The target is a bacterial ferredoxin, a small iron-sulfur protein that carries electrons. Its binding site consists largely of loops, with some helix and strand residues.

Target sequence: MALKIIEECISCGACEPECPNGAISEAEDIYVIDPGHCTECYGFYTTQQCADVCPVEACVKDDKYPETAAELKEKFLSLYPDGHLENTDKWKPPTL

Starting minibinder, with three helices: PPKVNKAKLLKFFLRLAGGNAKKAKKYFDKIVKLIEAADSKKGRKEVRKTFRKMRKAIKKDLQ

The two are predicted to dock like this:
Amino acid sequence: MALKIIEECISCGACEPECPNGAISEAEDIYVIDPGHCTECYGFYTTQQCADVCPVEACVKDDKYPETAAELKEKFLSLYPDGHLENTDKWKPPTL
Amino acid sequence: PPKVNKAKLLKFFLRLAGGNAKKAKKYFDKIVKLIEAADSKKGRKEVRKTFRKMRKAIKKDLQ
């Protein structure tokens, strides 16, 4: 599905500006990721920028709804019909 | 206490403070002390509240 933010979050806000899809916003207690807009950075970067920057490792994969690279490509093109895919040959799925 | 990557946290404060190392260190030291004192879910909520206040104060300082 997407990455998710777990209760380890300390509401620092580091992840929000790093998301290329604008999928991260501040909620009542912690930050939240909109799963409909998260591509796990597929089409933008080789790794998940929110997970890379988080000081408490609160940005983790959502095992409930795993998405393949092919599914993420379709998601990217649905979100950005005129978009240009980047770094897809080196893209790696989340490990947390 | 929650495990925190201090290098990532300091890098975050440097960005938030517009590269001002003295301001970044001041806020970093304050939040690290709070995180190290936290030992529960209640402690995490206190860290979150303080971090929200800190972000607002840092934005004001940059104006």
């Amino acid at each position: 599905m997407a990455l998710k933010i777990i209760e380890e979050c300390i509401s620092c806000g580091a992840c929000e500006p790093e998301c290329p899809n604008g999928a991260i916003s501040e909620a009542e207690d912690i930050y939240v990721i909109d799963p409909g807009h998260c591509t796990e950075c597929y089409g933008f970067y080789t790794t998940q920028q929110c997970a890379d920057v988080c000081p408490v490792e609160a940005c983790v994969k959502d095992d409930k709804y795993p998405e393949t690279a092919a599914e993420l490509k379709e998601k990217f093109l649905s979100l950005y019909p005129d978009g240009h895919l980047e770094n897809t040959d080196k893209w790696k799925p989340p490990t947390l | 206490p929650p495990k925190v990557n201090k290098a990532k946290l300091l890098k975050f404060f440097l960005r938030l403070a517009g590269g001002n190392a003295k301001k970044a260190k001041k806020y970093f030291d304050k939040i690290v002390k709070l995180i190290e004192a936290a030992d529960s879910k209640k402690g995490r909520k206190e860290v979150r509240k303080t971090f929200r206040k800190m972000r607002k104060a840092i934005k004001k300082d940059l104006q």

The site combines nonpolar target residues, including Ile10, Cys12 and Pro55, with acidic ones such as Glu7, Glu26 and Asp29. Below, residues belong to the binder unless marked as the target's, and each mutant is compared with its parent, the best design so far. All structures and binding effects here are computed predictions, not measurements.

## Mutant 1

In helix 1, Lys8 hydrogen-bonds to the target's Asp52 backbone and rests on its Pro55. In helix 3, Lys45 grazes target Asp29. Is predicted binding stronger or weaker with K8R/K45Y?

Prediction: Neither; it is about equal, and the parent stays. Arg8 adds hydrogen bonds to the backbone of target Ala51 and Cys54, while Tyr45 remains peripheral. Extra contacts need not bring a net gain.

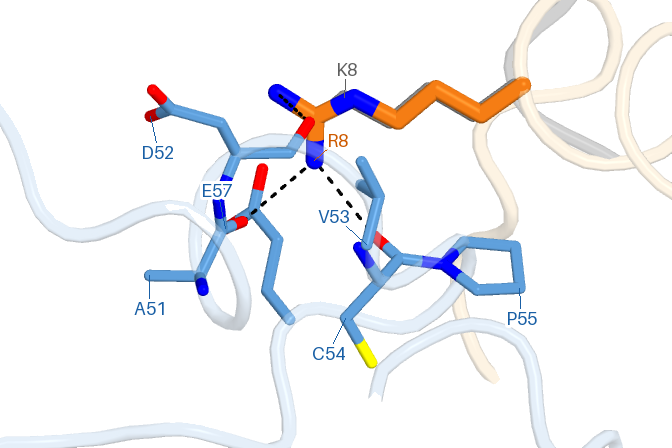
K8R near target Ala51, Asp52, Cys54 and Pro55, with the old side chain gray, the new one orange and target residues blue. Here and below, any dashes link polar atoms that lie close in one sampled model; the text counts only contacts that most of the models share.

## Mutant 2

Lys3, in the opening loop, brushes target Pro55 and Val56, and Phe12 in helix 1 covers target Cys12, Gly13 and Ala14. After K3H/F12D, is modeled binding up, down or flat?

Prediction: Up, and both substitutions carry forward. His3 stays marginal, and Asp12 still meets target Cys12 and Ala14. Arg15 trades its salt bridge with target Glu18 for contacts with target Gly13 and Pro17. Position 12 apparently does not need a ring.

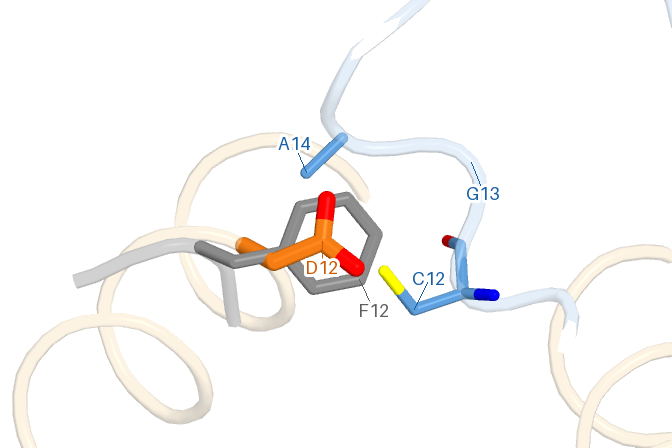
F12D beside target Cys12, Gly13 and Ala14.

## Mutant 3

Leu9 in helix 1 lies against target Pro55. In helix 3, Arg44 and Arg52 hydrogen-bond to the backbone of target Glu7 and Asp29, respectively. Is predicted binding preserved, improved or reduced by L9F/R44Y/R52Q?

Prediction: Greatly reduced. No reliable pose emerges, so the new contacts are unknown. Removing positive charges that face an acidic surface may contribute.

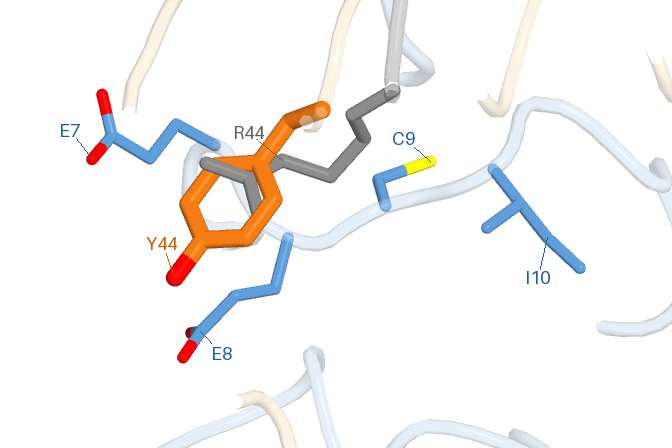
R44Y near target Glu7 and Glu8.

## Mutant 4

Leu16 in helix 1 skims target Cys12, and Arg44 engages target Glu7 and Glu8. Arg55 in helix 3 pairs with target Glu26 and hydrogen-bonds to target Ser11 and Tyr31. Should L16D/R44G/R55A be expected to gain or lose affinity?

Prediction: It loses a great deal, and the binder cannot be placed with confidence. Glycine and alanine lack arginine's reach and charge, and a new aspartate may be repelled by this acidic target.

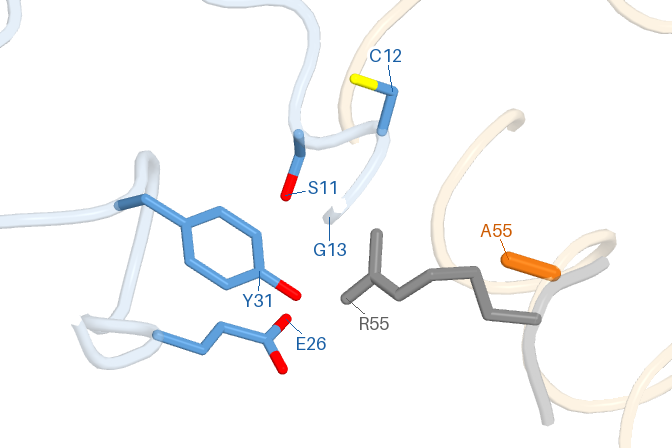
R55A laid onto the parent's pose, near target Ser11, Glu26 and Tyr31.

## Mutant 5

In helix 3, Lys41 hardly reaches target Glu7. Arg48 hydrogen-bonds to the backbone of target Glu7 and Cys9, lies against target Ile10, Ser11 and Ile30, and forms a salt bridge with target Asp29. Does K41N/R48K strengthen modeled binding?

Prediction: No, binding weakens. Asn41 has no lasting contact, and Lys48 keeps the salt bridge but loses the backbone bonds. Lysine's single amine probably cannot replace arginine's broad guanidinium group, which donates hydrogen bonds in several directions.

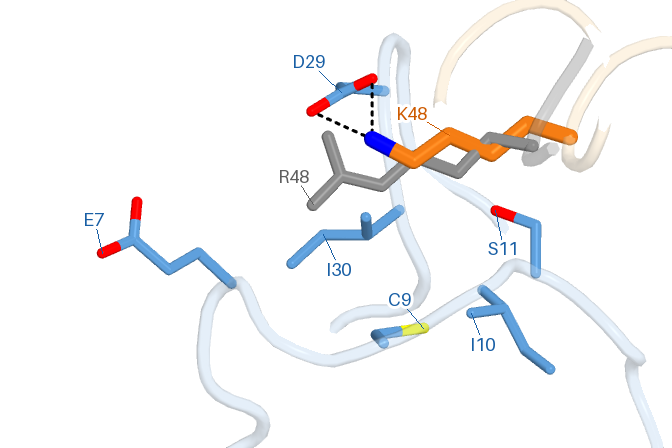
R48K among target Glu7, Cys9, Ile10 and Asp29.

## Mutant 6

Val4 in the opening loop touches target Val56, Lys8 bonds to target Asp52, and Arg48 links target Glu7, Cys9 and Asp29. Which describes predicted binding for V4S/K8D/R48H, stronger or weaker?

Prediction: Much weaker, with no dependable pose. Histidine is probably too short to stand in for Arg48, and Asp8 would put negative charge near target Asp52.

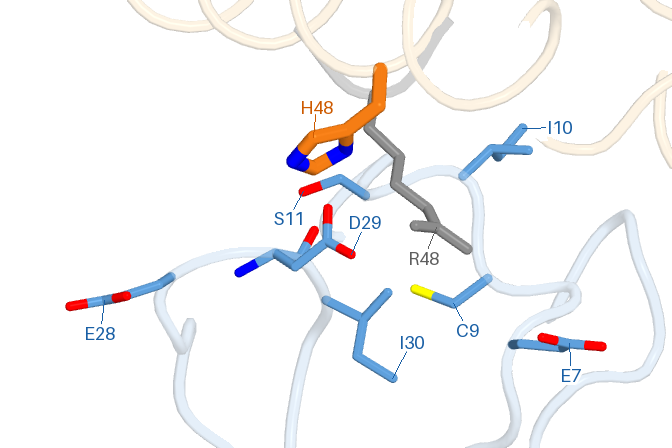
R48H laid onto the parent's pose, near target Glu7, Cys9 and Asp29.

## Mutant 7

Asp12 meets target Cys12 and Ala14, Lys45 grazes target Asp29, and Phe51 in helix 3 covers target Ile10, Ser11 and Cys12. Does computed binding go up, go down or stay flat with D12V/K45R/F51M?

Prediction: Up, making this the parent. Val12 keeps the same partners, Met51 contacts target Ile10 and Cys12, and Arg45 stays peripheral. Arg15 regains its salt bridge with target Glu18. Valine and flexible methionine may suit this nonpolar patch, though no substitution is tested alone.

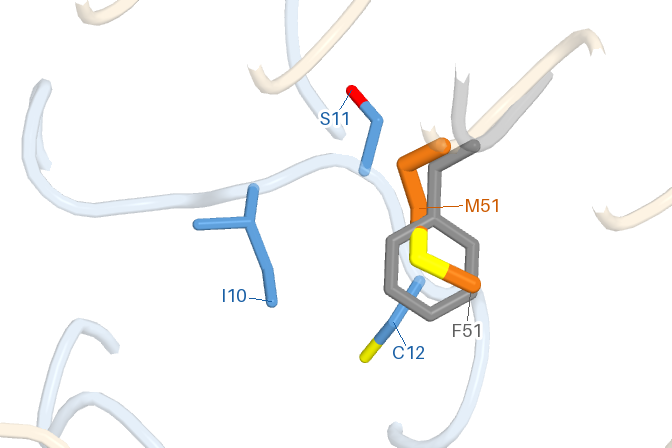
F51M against target Ile10, Ser11 and Cys12.

## Mutant 8

Neither Ile31 in helix 2 nor Glu46 in helix 3 consistently touches the target. Does I31M/E46R preserve, improve or reduce predicted binding?

Prediction: Binding improves, and both substitutions are kept. The new residues also lack steady target contacts, but Ile35 now meets target Ile10. Helix repacking or a more positive net charge could be responsible.

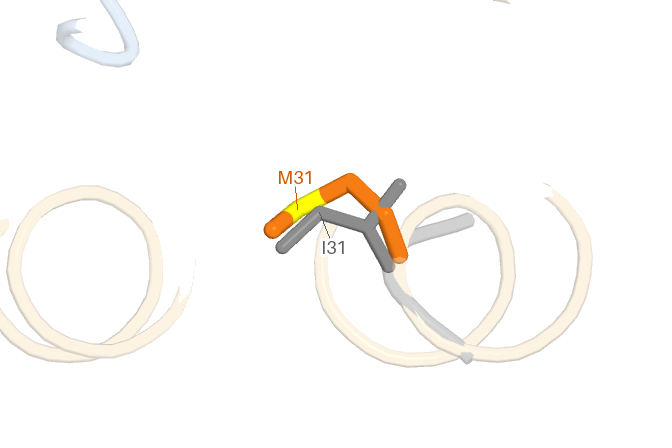
I31M, with no target residue close enough to draw.

## Mutant 9

His3 brushes target Pro55, Val56 and Glu57, while Arg48 bonds to target Glu7, Cys9 and Asp29. Would you expect H3E/R48M to lose or gain affinity relative to the parent?

Prediction: It loses heavily. Glu3 remains marginal. Met48 still lies against target Ile10, Ser11 and Asp29 but makes no polar bonds, and Arg44 loses its salt bridge with target Glu7. Packing alone seems insufficient at position 48.

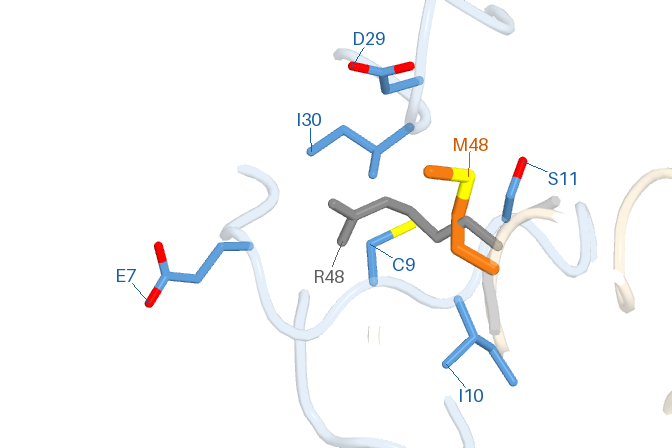
R48M beside target Ile10, Ser11 and Asp29.

## Mutant 10

Val4 touches target Val56, Lys8 engages target Asp52 and Pro55, and Arg48 spans the target loops bearing Cys9 and Asp29. Does V4E/K8Q/R48G strengthen predicted binding?

Prediction: No, it becomes far weaker. Gln8 preserves the bond to the target's Asp52 backbone, but Glu4 and Gly48 make only glancing contact. Losing the Arg48 network is a likely cause, perhaps compounded by added negative charge.

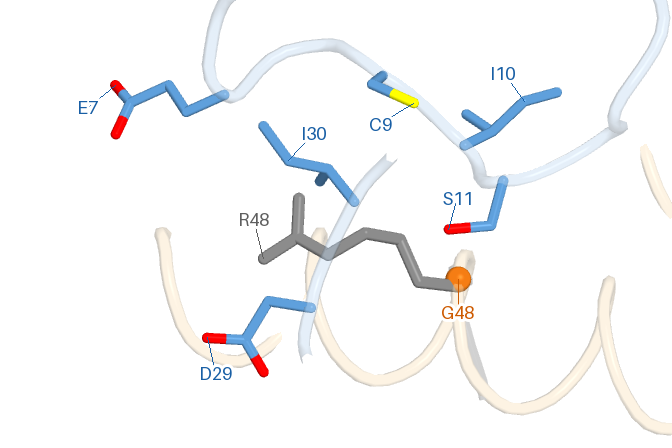
R48G near target Cys9, Ile10, Ser11 and Asp29.

## Mutant 11

Lys6 in helix 1 and Glu36 in helix 2 have no lasting target contacts. Stronger or weaker: how does modeled binding change with K6E/E36L?

Prediction: Stronger, and this becomes the parent. Glu6 and Leu36 remain off the interface, while Arg48 gains a hydrogen bond to the target's Asp29 backbone. The effect looks indirect, and the contacts do not show how it arises.

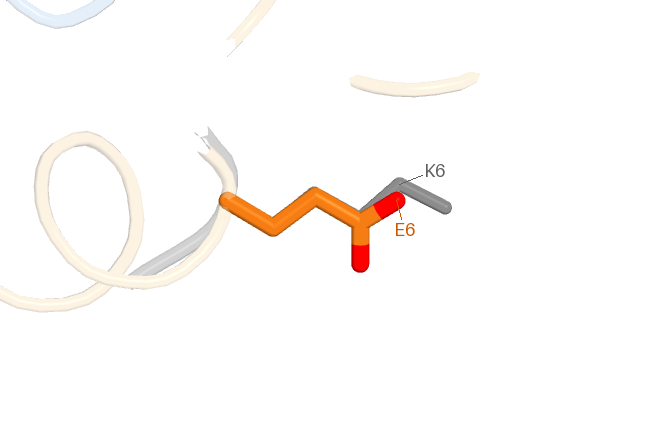
K6E, with no target residue near enough to show.

## Mutant 12

Arg45 skims target Asp29, Met51 rests on target Ile10 and Cys12, and Arg52 hydrogen-bonds to target Ser11 and Asp29. Up, down or flat: where does R45Q/M51Y/R52N take predicted binding?

Prediction: Sharply down. Gln45 and Asn52 hold no steady contact, and Tyr51 meets target Ser11 and Cys12 but leaves target Ile10. Shortening residue 52, shedding positive charge and disturbing the nonpolar fit may all contribute.

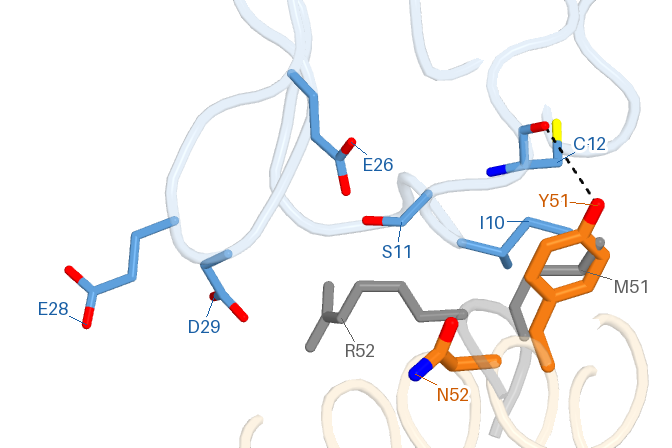
M51Y/R52N near target Ile10, Ser11, Cys12 and Asp29.

## Mutant 13

Arg44 forms a salt bridge with target Glu7, and Arg48 bonds to the backbone of target Glu7, Cys9 and Asp29. Is computed binding preserved, improved or reduced following R44L/R48F?

Prediction: Greatly reduced. Leu44 still touches target Glu7, and Phe48 lies against target Ile10, Asp29 and Ile30, but the polar bonds at both positions vanish. Hydrophobic side chains probably leave these target oxygens poorly satisfied.

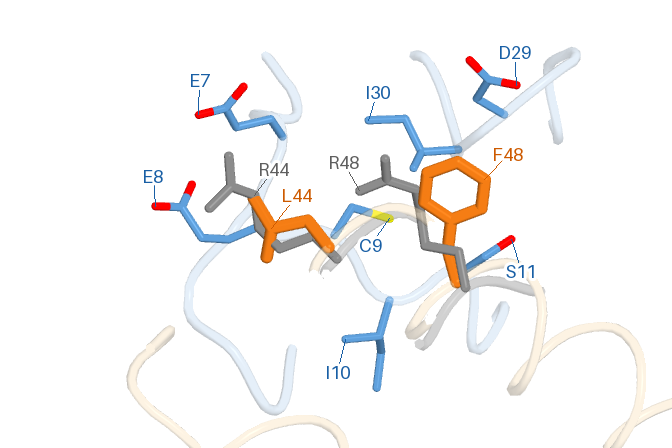
R44L/R48F near target Glu7, Ile10, Asp29 and Ile30.

## Mutant 14

Val47 in helix 3 sits on target Ile10, beside Arg48 and its bonds to the target backbone. Does V47W/R48K gain or lose predicted affinity?

Prediction: It loses substantially. Trp47 finds no new partner, and Lys48 again keeps the salt bridge with target Asp29 without the backbone bonds. The drop is larger than in mutant 5, possibly because of tryptophan's bulk, although the parents also differ.

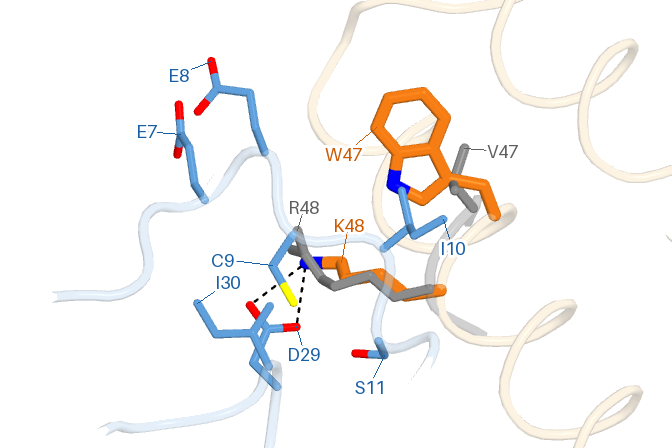
V47W/R48K beside target Glu7, Cys9, Ile10 and Asp29.

## Mutant 15

Arg48 ties together target Glu7, Cys9 and Asp29, while Met51 covers target Ile10 and Cys12. Does R48M/M51W strengthen modeled binding?

Prediction: No, it is much weaker, and the pose is too uncertain to assign contacts. Methionine cannot donate arginine's hydrogen bonds, and tryptophan may crowd the neighboring patch.

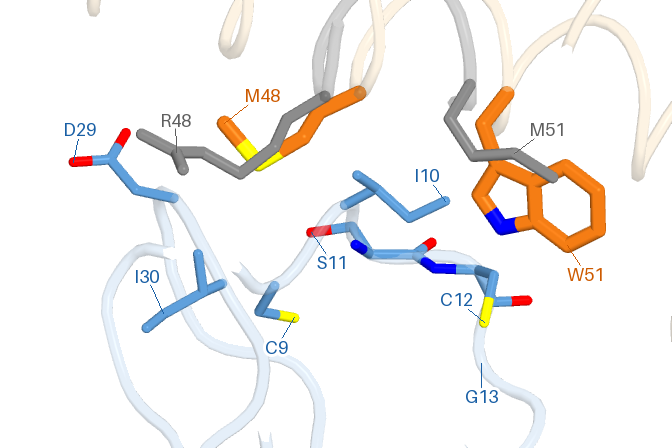
R48M/M51W near target Ile10, Cys12 and Asp29.

## Mutant 16

Asn5 in the opening loop and Leu9 both rest on target Pro55, with which Asn5 also shares a backbone-to-backbone hydrogen bond. Is the predicted binding of N5I/L9Q stronger or weaker?

Prediction: Far weaker. Gln9 keeps target Pro55 and bonds to the backbone of target Val53, but Ile5 loses the proline, and Val4 and Lys8 lose earlier contacts. Since even a backbone bond disappears, the loop probably shifts.

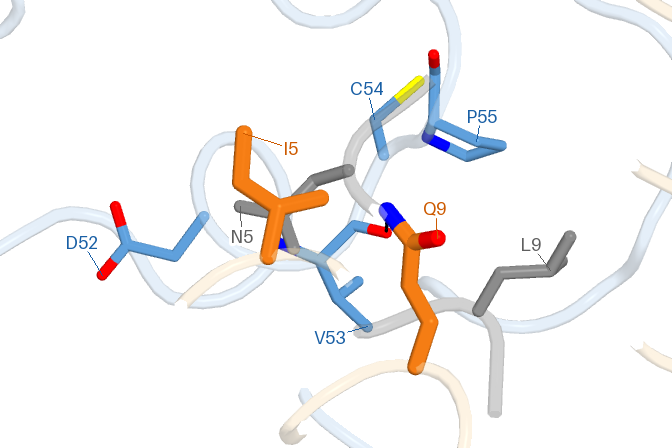
N5I/L9Q near target Asp52, Val53 and Pro55, with the parent laid onto the new pose.

## Mutant 17

Asn5 holds target Pro55, Lys8 bonds to target Asp52, and Arg48 engages target Glu7, Cys9 and Asp29. Is computed binding up, down or flat after N5F/K8V/R48Y?

Prediction: Far down, without a trustworthy pose. Replacing polar residues on both sides of the interface probably disrupts several attachments at once.

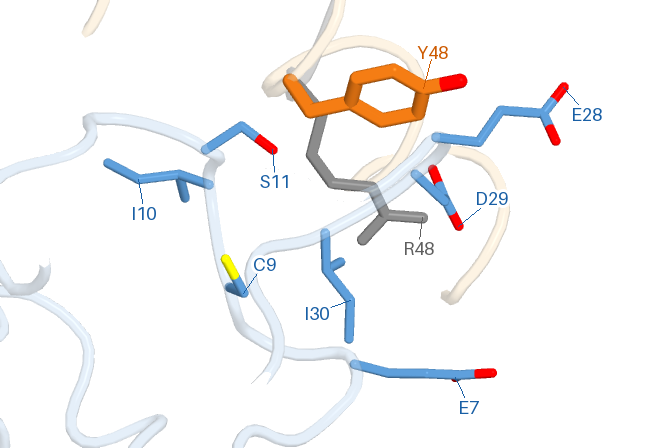
R48Y laid onto the parent's pose, near target Glu7, Cys9 and Asp29.

## Mutant 18

His3 touches target Glu57, Asn5 holds target Pro55, and Arg52 hydrogen-bonds to target Ser11 and Asp29. Does H3E/N5M/R52K preserve, improve or reduce predicted binding?

Prediction: Binding is reduced. Glu3 loses contact, perhaps repelled by target Glu57, and Met5 touches target Pro55 without the backbone bond. Lys52 bonds to the backbone of target Glu28 and Asp29, apparently without making up for these losses.

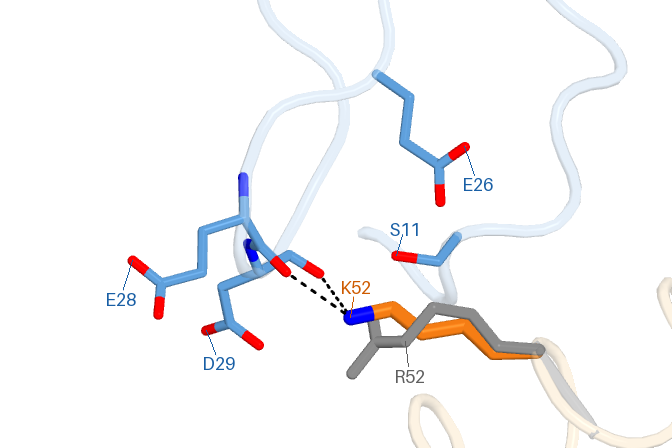
R52K beside target Ser11, Glu28 and Asp29.

## The resulting design

Mutant 11 is the best overall and is predicted to bind far better than the start. Built through mutants 2, 7 and 8, it carries K3H/K6E/F12V/I31M/E36L/K45R/E46R/F51M and has a confidently modeled interface.

Final sequence: PPHVNEAKLLKVFLRLAGGNAKKAKKYFDKMVKLILAADSKKGRRRVRKTMRKMRKAIKKDLQ

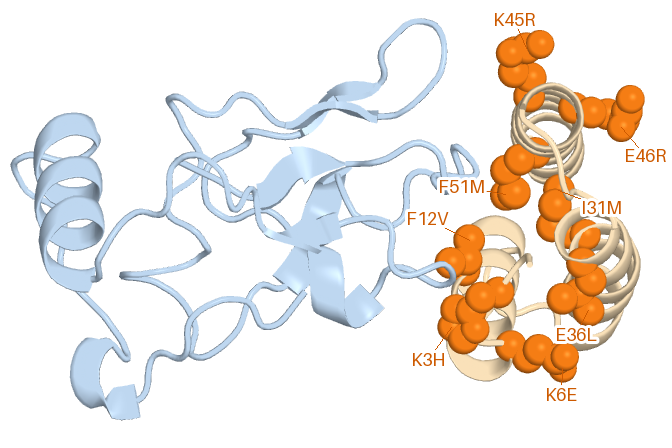
The final complex, with the target pale blue, the binder pale orange and side chains that differ from the start as orange spheres.

Because substitutions always come in groups, each position's preferences are inferred. Most consistently, the predictions favor Arg48, which combines packing, backbone hydrogen bonds and a salt bridge with target Asp29. Every mutant replacing it fares worse, even with lysine. They also favor keeping Arg44, Arg52 and Arg55 along helix 3, facing target Glu7, Asp29 and Glu26, while Arg15 pairs with target Glu18.

Over target Ile10 and Cys12, the favored design uses nonaromatic, nonpolar side chains: Val12, Ile35, Val47 and Met51. Around target Pro55, it keeps Asn5 with its backbone bond, nonpolar Val4 and Leu9, and a long hydrogen-bond donor at position 8. Changes away from the interface can help too. The predictions argue against stripping arginines from helix 3, making position 5 hydrophobic, or adding acids at positions 3, 4 and 8, near the target's own.